Mutations in a nanobody designed against MepK

The target is the peptidoglycan L,D-endopeptidase MepK from Escherichia coli O6:H1.

Target sequence: TLSTPRPRILTLNNLHTGESIKAEFFDGRGYIQEELAKLNHFFRDYRANKIKSIDPGLFDQLYRLQGLLGTRKPVQLISGYRSIDTNNELRARSRGVAKKSYHTKGQAMDFHIEGIALSNIRKAALSMRAGGVGYYPRSNFVHIDTGPARHW

Starting nanobody, numbered sequentially along the chain: EVQLVESGGGLVQPGGSLTLSCAASGFTISYEHMAWYRQAPGKKRELVAGISTSGSGNYMDSVKGRFTISRDNAKNSVYLQMNSLRAEDTAVYYCATAVGIHGRYERVWGQGTLVTVSS

The structures and binding effects described here, however plausible, are computed predictions and have not been measured.

1. The first mutant combines Arg104→Tyr and Arg107→Phe in CDR3. In the starting design, its parent, Arg104 hydrogen-bonds to the backbone of target Pro137 and Arg138, and Arg107 to that of target Leu15 and His16. Predicted binding with these mutations worsens sharply, and no reliable docked arrangement emerges. Aromatic rings probably cannot reproduce the arginines' flexible reach to the backbone, although the two effects are not separated.

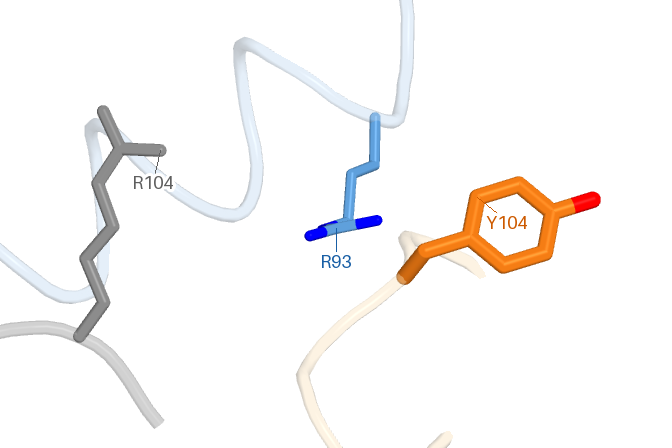
Arg104→Tyr with target Arg93, the parent overlaid on the mutant pose; in close-ups the old side chain is gray, the new one orange and target residues blue. Throughout, dashed lines are the polar contacts of just the one model drawn; the description keeps to bonds found in a majority of the models.

2. Asn58→Leu alters a CDR2 residue that grazes target His41, Arg44 and Asn49, and Ala98→Val a CDR3 residue resting against target Leu15 and His16. When both enter the binder, predicted affinity holds, and the parent is kept. Leu58 meets target Glu19 and Val98 retains alanine's partners, but binder Tyr105 loses its hydrogen bond to target Arg47. These and other gains and losses may cancel.

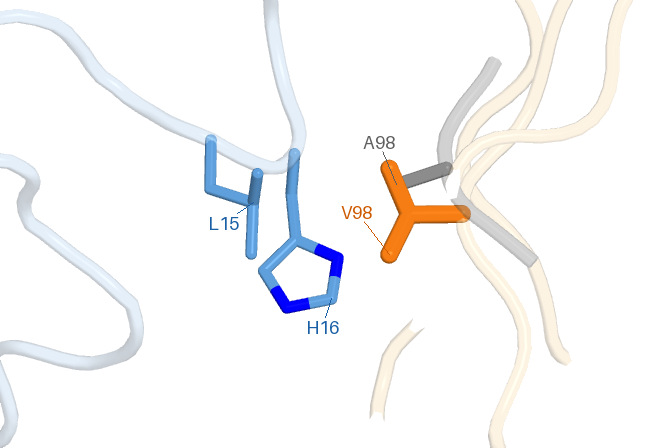
Ala98→Val with target Leu15 and His16.

3. Tyr31→Trp is paired with Arg104→Glu. Tyr31, in CDR1, lies against target Arg93 and bonds through its backbone to target Arg47, while Arg104 lines the target's Pro137–Asn140 segment. This variant is predicted to engage MepK far less strongly than the parent, and its placement is uncertain. Glutamate cannot donate arginine's hydrogen bonds, a plausible cause, though the bulk of tryptophan may contribute.

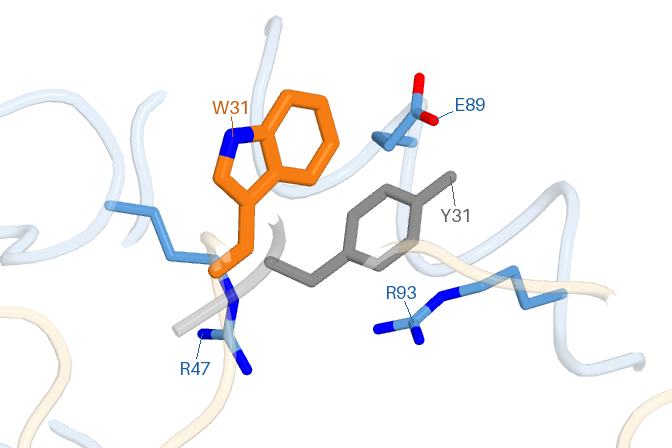
Tyr31→Trp with target Arg47, Glu89 and Arg93.

4. Tyr31→Asn and Thr53→Trp both alter partners of target Arg47. Thr53, in CDR2, sits against that residue and hydrogen-bonds to its backbone. In the model, the pair renders the binder much less sticky toward the target, with no well-defined complex. Tryptophan lacks the threonine hydroxyl and may crowd the site, while asparagine offers less surface to target Arg93.

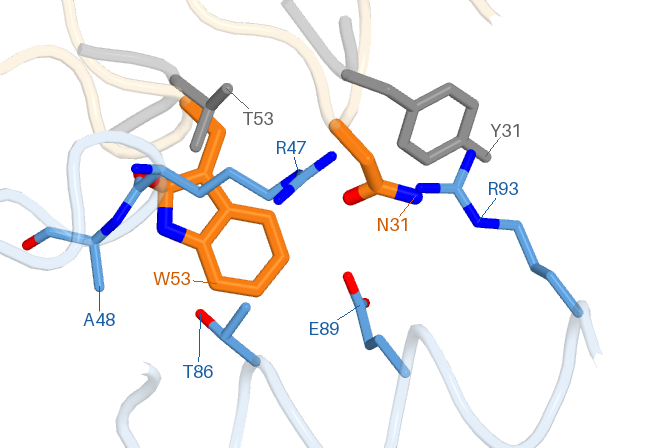
Thr53→Trp and Tyr31→Asn with target Arg47, Ala48, Thr86, Glu89 and Arg93.

5. Tyr31→Phe removes the hydroxyl from the ring beside target Arg93, and Arg107→Glu reverses the charge of the residue bonded to target Leu15 and His16. Computed binding deteriorates greatly, and contacts cannot be assigned with confidence. Glu107 is the likelier cause, since a carboxylate is a poor partner for backbone carbonyls, but this mutant does not isolate it.

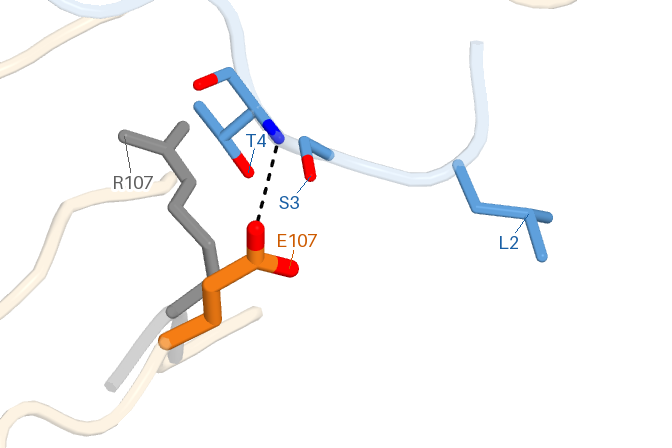
Arg107→Glu with target Leu2, Ser3 and Thr4, the parent overlaid on the mutant pose.

6. His33→Ala accompanies Ala98→Asn. His33, in CDR1, touches target Thr17 and Tyr46 and bonds to the backbone of target His16, a residue that Ala98 also contacts. With these mutations in place, expected affinity falls steeply, and the binder has no dependable position. Removing the ring may leave a gap, while asparagine brings a polar group into a site previously filled by a methyl.

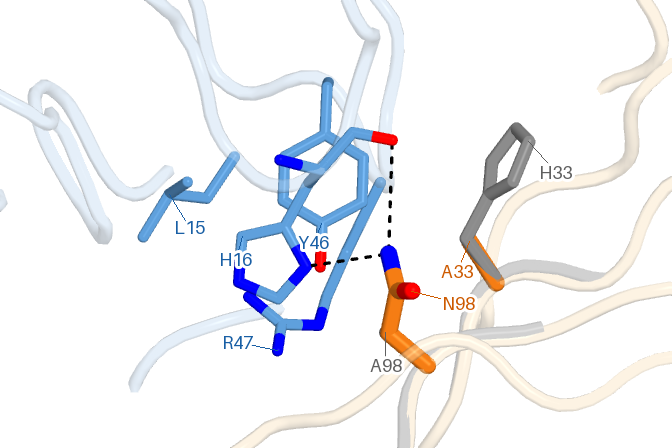
His33→Ala and Ala98→Asn with target Leu15, His16, Tyr46 and Arg47, the parent overlaid on the mutant pose.

7. His33→Ser and Ala98→Tyr change the same two neighbors of target His16, shrinking one and enlarging the other. The variant is modelled to engage the target far more weakly than the parent, without a credible binding geometry. A ring at binder position 98 apparently cannot stand in for one at 33, and may itself be too large.

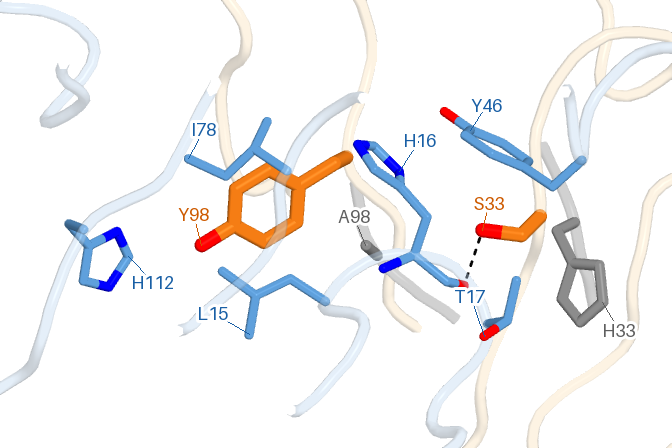
His33→Ser and Ala98→Tyr with target Leu15, His16, Thr17, Tyr46, Ile78 and His112.

8. Tyr31→Phe and His33→Tyr exchange the CDR1 rings that rest, respectively, on target Arg93 and on target Thr17 and Tyr46. Together they are predicted to make the binder stickier, and this mutant becomes the parent. Phe31 keeps the backbone bond to target Arg47 and nestles among target Arg47, Glu89, Leu90 and Arg93. Tyr33 preserves histidine's packing but loses its hydrogen bond. The gain may come from a nonpolar ring fitting against leucine and the aliphatic stems of charged residues, though neither mutation is tested alone.

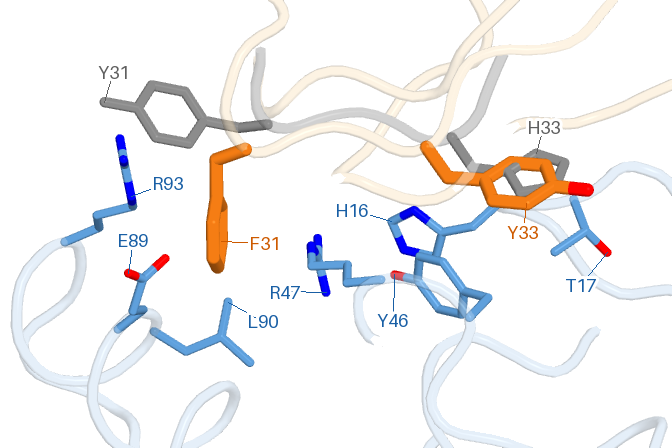
Tyr31→Phe and His33→Tyr with target His16, Thr17, Tyr46, Arg47, Glu89, Leu90 and Arg93.

9. Ser54→Val and Asn58→Thr modify CDR2, where Ser54 brushes target Arg47 and Ala48, and Asn58 just reaches target Arg44. Predicted binding improves, and both mutations are carried forward. Val54 settles against target Ala48, whereas Thr58 remains peripheral. Binder Ser56 gains a hydrogen bond to target Asn49, and binder Tyr37 loses one to the backbone of target Thr17. Closer seating of CDR2 may account for the benefit.

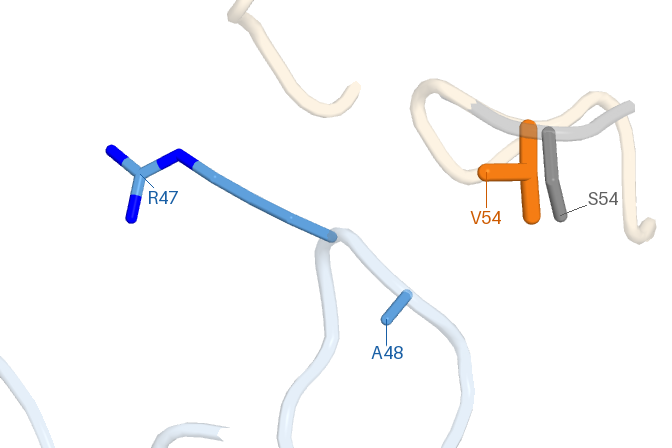
Ser54→Val with target Arg47 and Ala48.

10. Tyr33→His restores the original ring beside target Thr17 and Tyr46, while Arg107→Gln shortens the side chain bonded to target Leu15 and His16. When these are introduced, computed affinity falls. His33 regains its bond to the target His16 backbone, but Gln107 holds only target Leu15, and the CDR2 contacts gained in mutant 9 disappear. Glutamine's shorter reach and a looser CDR2 may both matter.

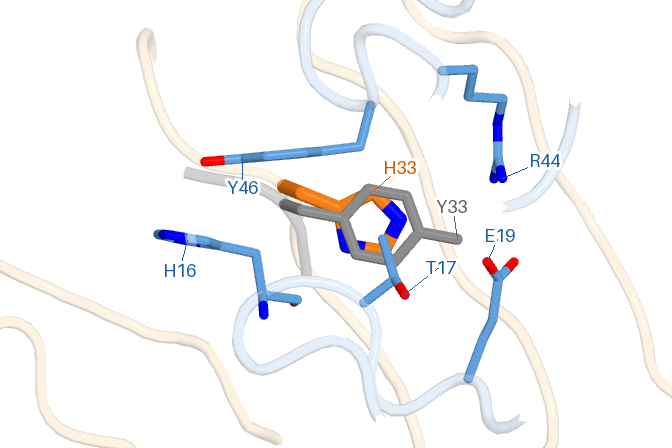
Tyr33→His with target His16, Thr17, Glu19, Arg44 and Tyr46.

11. Ile29→Phe in CDR1 and Gly100→Leu in CDR3 replace residues with no persistent target contact. The variant is predicted to engage MepK more strongly than the parent, and takes its place. Neither new side chain touches the target consistently. Binder Leu47 gains contact with target Gly18, while Val54 eases off target Ala48 and Arg107 retains only its bond to the target Leu15 backbone. These contacts do not explain the improvement; an effect on loop shape is possible.

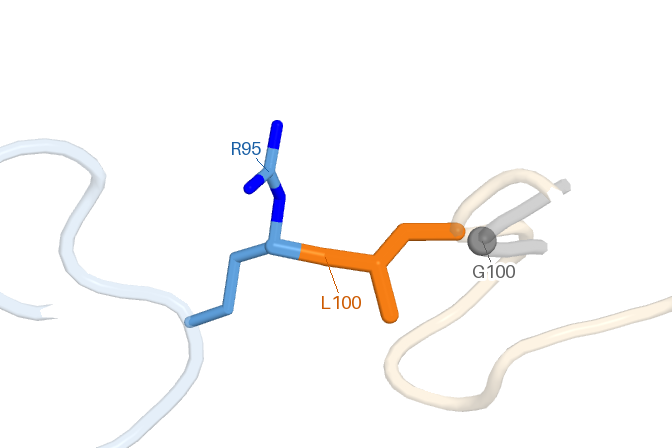
Gly100→Leu with target Arg95.

12. Thr28→Tyr alters a CDR1 contact with target Arg93. It is paired with Arg104→Tyr, where arginine bonds to the target Arg138 backbone and lies along target Ser139 and Asn140. The mutations leave the modelled binder less sticky. Tyr28 adds a hydrogen bond to target Glu89, while Tyr104 keeps the packing but not the backbone bond. That loss, along with the bond from binder Ser56 to target Asn49, may outweigh the gain.

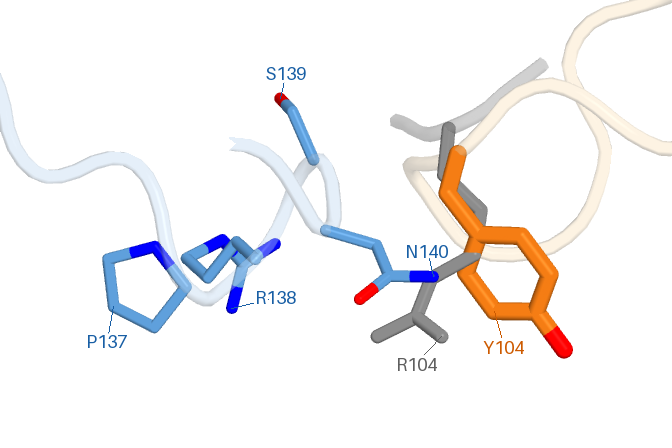
Arg104→Tyr with target Pro137, Arg138, Ser139 and Asn140.

13. Phe31→Arg replaces the ring amid target Arg47, Glu89, Leu90 and Arg93, and Arg104→Ile removes the donor to the target Arg138 backbone. Binding is predicted to worsen greatly. Arg31 retains only target Arg93, bringing like charges together, and Ile104 touches target Arg138 and Ser139 without hydrogen bonding. Repulsion and lost contacts probably dominate, even though binder Glu32 and Tyr105 form new polar interactions with target Arg93.

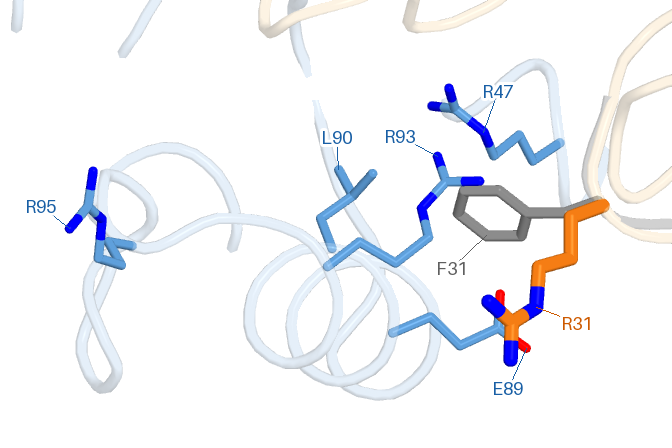
Phe31→Arg with target Arg47, Glu89, Leu90, Arg93 and Arg95.

14. Tyr105→His and Arg107→Tyr both lie in CDR3. Tyr105 leans on target His16 and hydrogen-bonds to target Arg47, while Arg107 bonds to the target Leu15 backbone. With both substituted, expected affinity drops sharply, and the model yields no trustworthy complex. Histidine may be too short to bridge the same partners, and tyrosine too rigid to follow arginine's path.

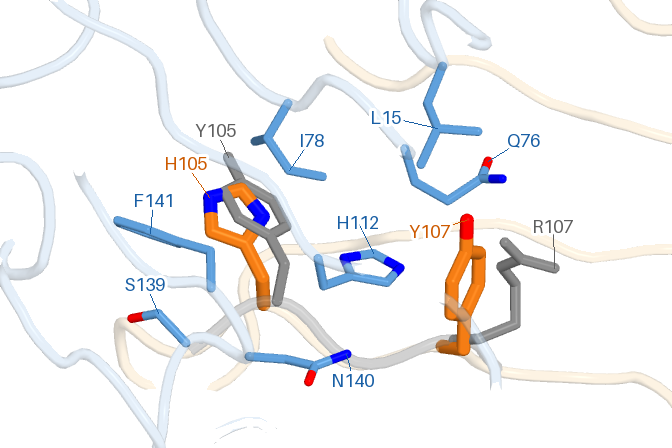
Tyr105→His and Arg107→Tyr with target Leu15, Gln76, Ile78, His112, Ser139, Asn140 and Phe141, the parent overlaid on the mutant pose.

15. Phe31→Gly deletes the ring facing the target's Glu89–Arg93 helix, and Val54→Asn changes a residue skimming target Arg47, Ala48 and Asn49. This variant is computed to engage the target less strongly than the parent. Gly31 keeps the backbone bond to target Arg47 but none of the packing, and binder Ser56 and Arg104 lose hydrogen bonds. New interactions, including a bond from Asn54 to the target Ala48 backbone, seem insufficient to compensate.

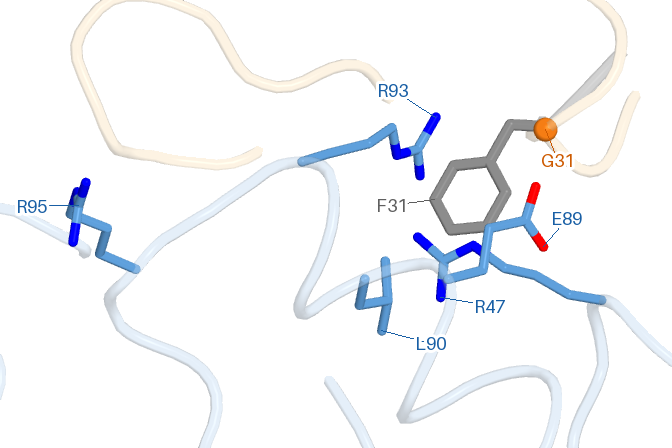
Phe31→Gly with target Arg47, Glu89, Leu90, Arg93 and Arg95.

16. Thr53→Asp and Ala98→His replace small residues, the first hydrogen-bonded to the target Arg47 backbone and the second touching target His16. They are predicted to render the binder far less sticky, and its docking is unresolved. Aspartate cannot donate the hydroxyl's bond, and histidine may overfill a site that accepts alanine or valine. Either could be responsible.

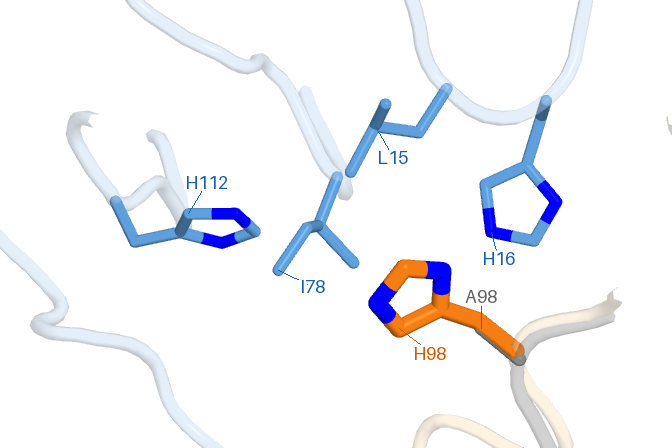
Ala98→His with target Leu15, His16, Ile78 and His112, the parent overlaid on the mutant pose.

17. Tyr33→His and Thr58→Asn restore two starting residues. Tyr33 contacts target Thr17 and Tyr46, whereas Thr58 only grazes target Glu19 and Arg44. Modelled binding worsens slightly. His33 keeps the same partners and Asn58 remains marginal. Binder Leu47 loses target Gly18, while Arg104 and Arg107 gain bonds to the target backbone, so the contacts offer no clear reason for the small decline.

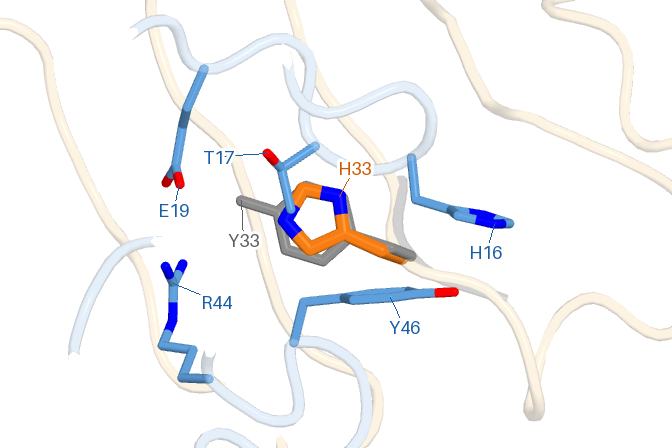
Tyr33→His with target His16, Thr17, Glu19, Arg44 and Tyr46.

18. Phe31→Gln replaces the ring against target Arg47 and the Glu89–Arg93 helix, and Val54→Ser alters a light contact around target Ala48. When both enter the binder, predicted affinity falls steeply. Gln31 hydrogen-bonds to target Arg93 and keeps its backbone bond, but no longer packs against target Arg47, Glu89 or Leu90. Ser54 stays peripheral, and binder Ser56 loses its bond to target Asn49. Lost ring packing probably contributes, but does not explain why this mutant fares worse than the one bearing Gly31.

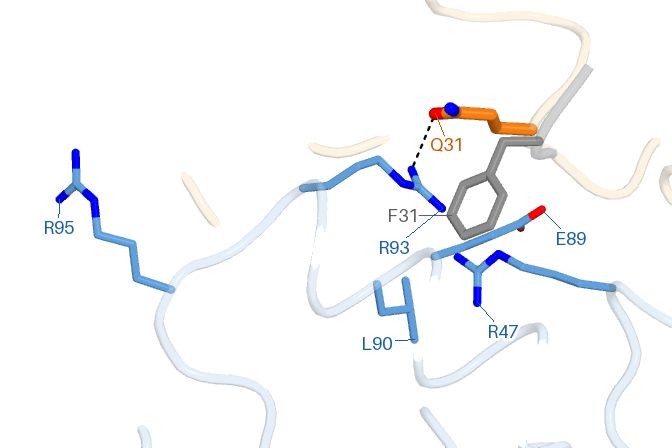
Phe31→Gln with target Arg47, Glu89, Leu90, Arg93 and Arg95.

19. Tyr33→His, beside target Thr17 and Tyr46, is combined with Val99→Leu at a CDR3 position lacking stable target contact. The binder is predicted to be about as sticky as the parent, which is retained. His33 preserves the packing and Leu99 makes no lasting contact. Binder Arg104 and Tyr105 lose hydrogen bonds, perhaps offset by new packing of Tyr105 against target Leu15 and Ile78. Either ring appears serviceable at position 33.

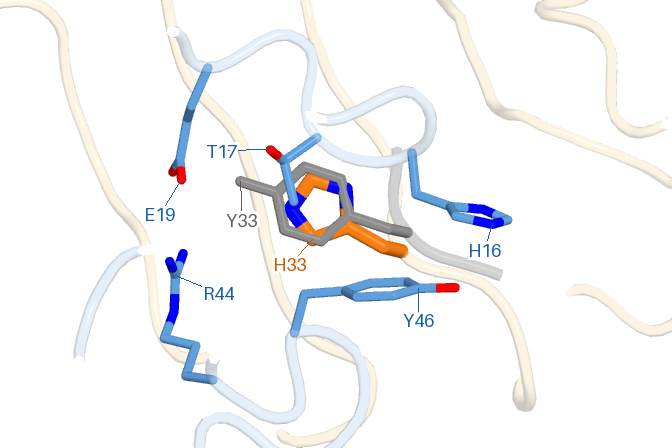
Tyr33→His with target His16, Thr17, Glu19, Arg44 and Tyr46.

The best design overall is mutant 11, which carries Ile29→Phe, Tyr31→Phe, His33→Tyr, Ser54→Val, Asn58→Thr and Gly100→Leu. Its predicted binding is far better than that of the starting nanobody, and its interface is modelled with confidence.

Final sequence: EVQLVESGGGLVQPGGSLTLSCAASGFTFSFEYMAWYRQAPGKKRELVAGISTVGSGTYMDSVKGRFTISRDNAKNSVYLQMNSLRAEDTAVYYCATAVLIHGRYERVWGQGTLVTVSS

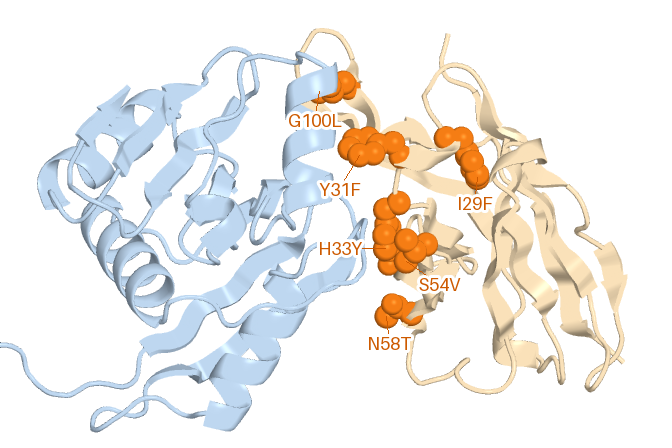
The final complex, with the target pale blue, the binder pale orange and side chains that differ from the start shown as orange spheres.

Because the mutations come in pairs, preferences at single positions are inferences. In CDR1, the predictions favor phenylalanine at binder position 31, spanning target Arg47 and the helix bearing Glu89, Leu90 and Arg93. Mutants that replace it with arginine, glutamine or glycine all lose predicted affinity. Position 33 suits a ring, tyrosine or histidine, against target Thr17 and Tyr46. Between them, binder Glu32 forms a salt bridge with target Arg47, though no alternative is tested.

In CDR2 and CDR3, the predictions favor compact residues at close contacts: threonine at 53, bonded to the target Arg47 backbone, and alanine or valine at 98 against target His16. They also favor arginines at 104 and 107, reaching the backbone of target Arg138 and Leu15, and, on thinner evidence, tyrosine at 105 between target His16 and Arg47. The changes to avoid are bulky or acidic residues at 53, very small ones at 33, large or polar ones at 98, and acidic, aromatic or shorter replacements for either arginine. Positions at or beyond the edge of the interface appear more accommodating, and there the predictions favor Val54 with Thr58, and Phe29 with Leu100.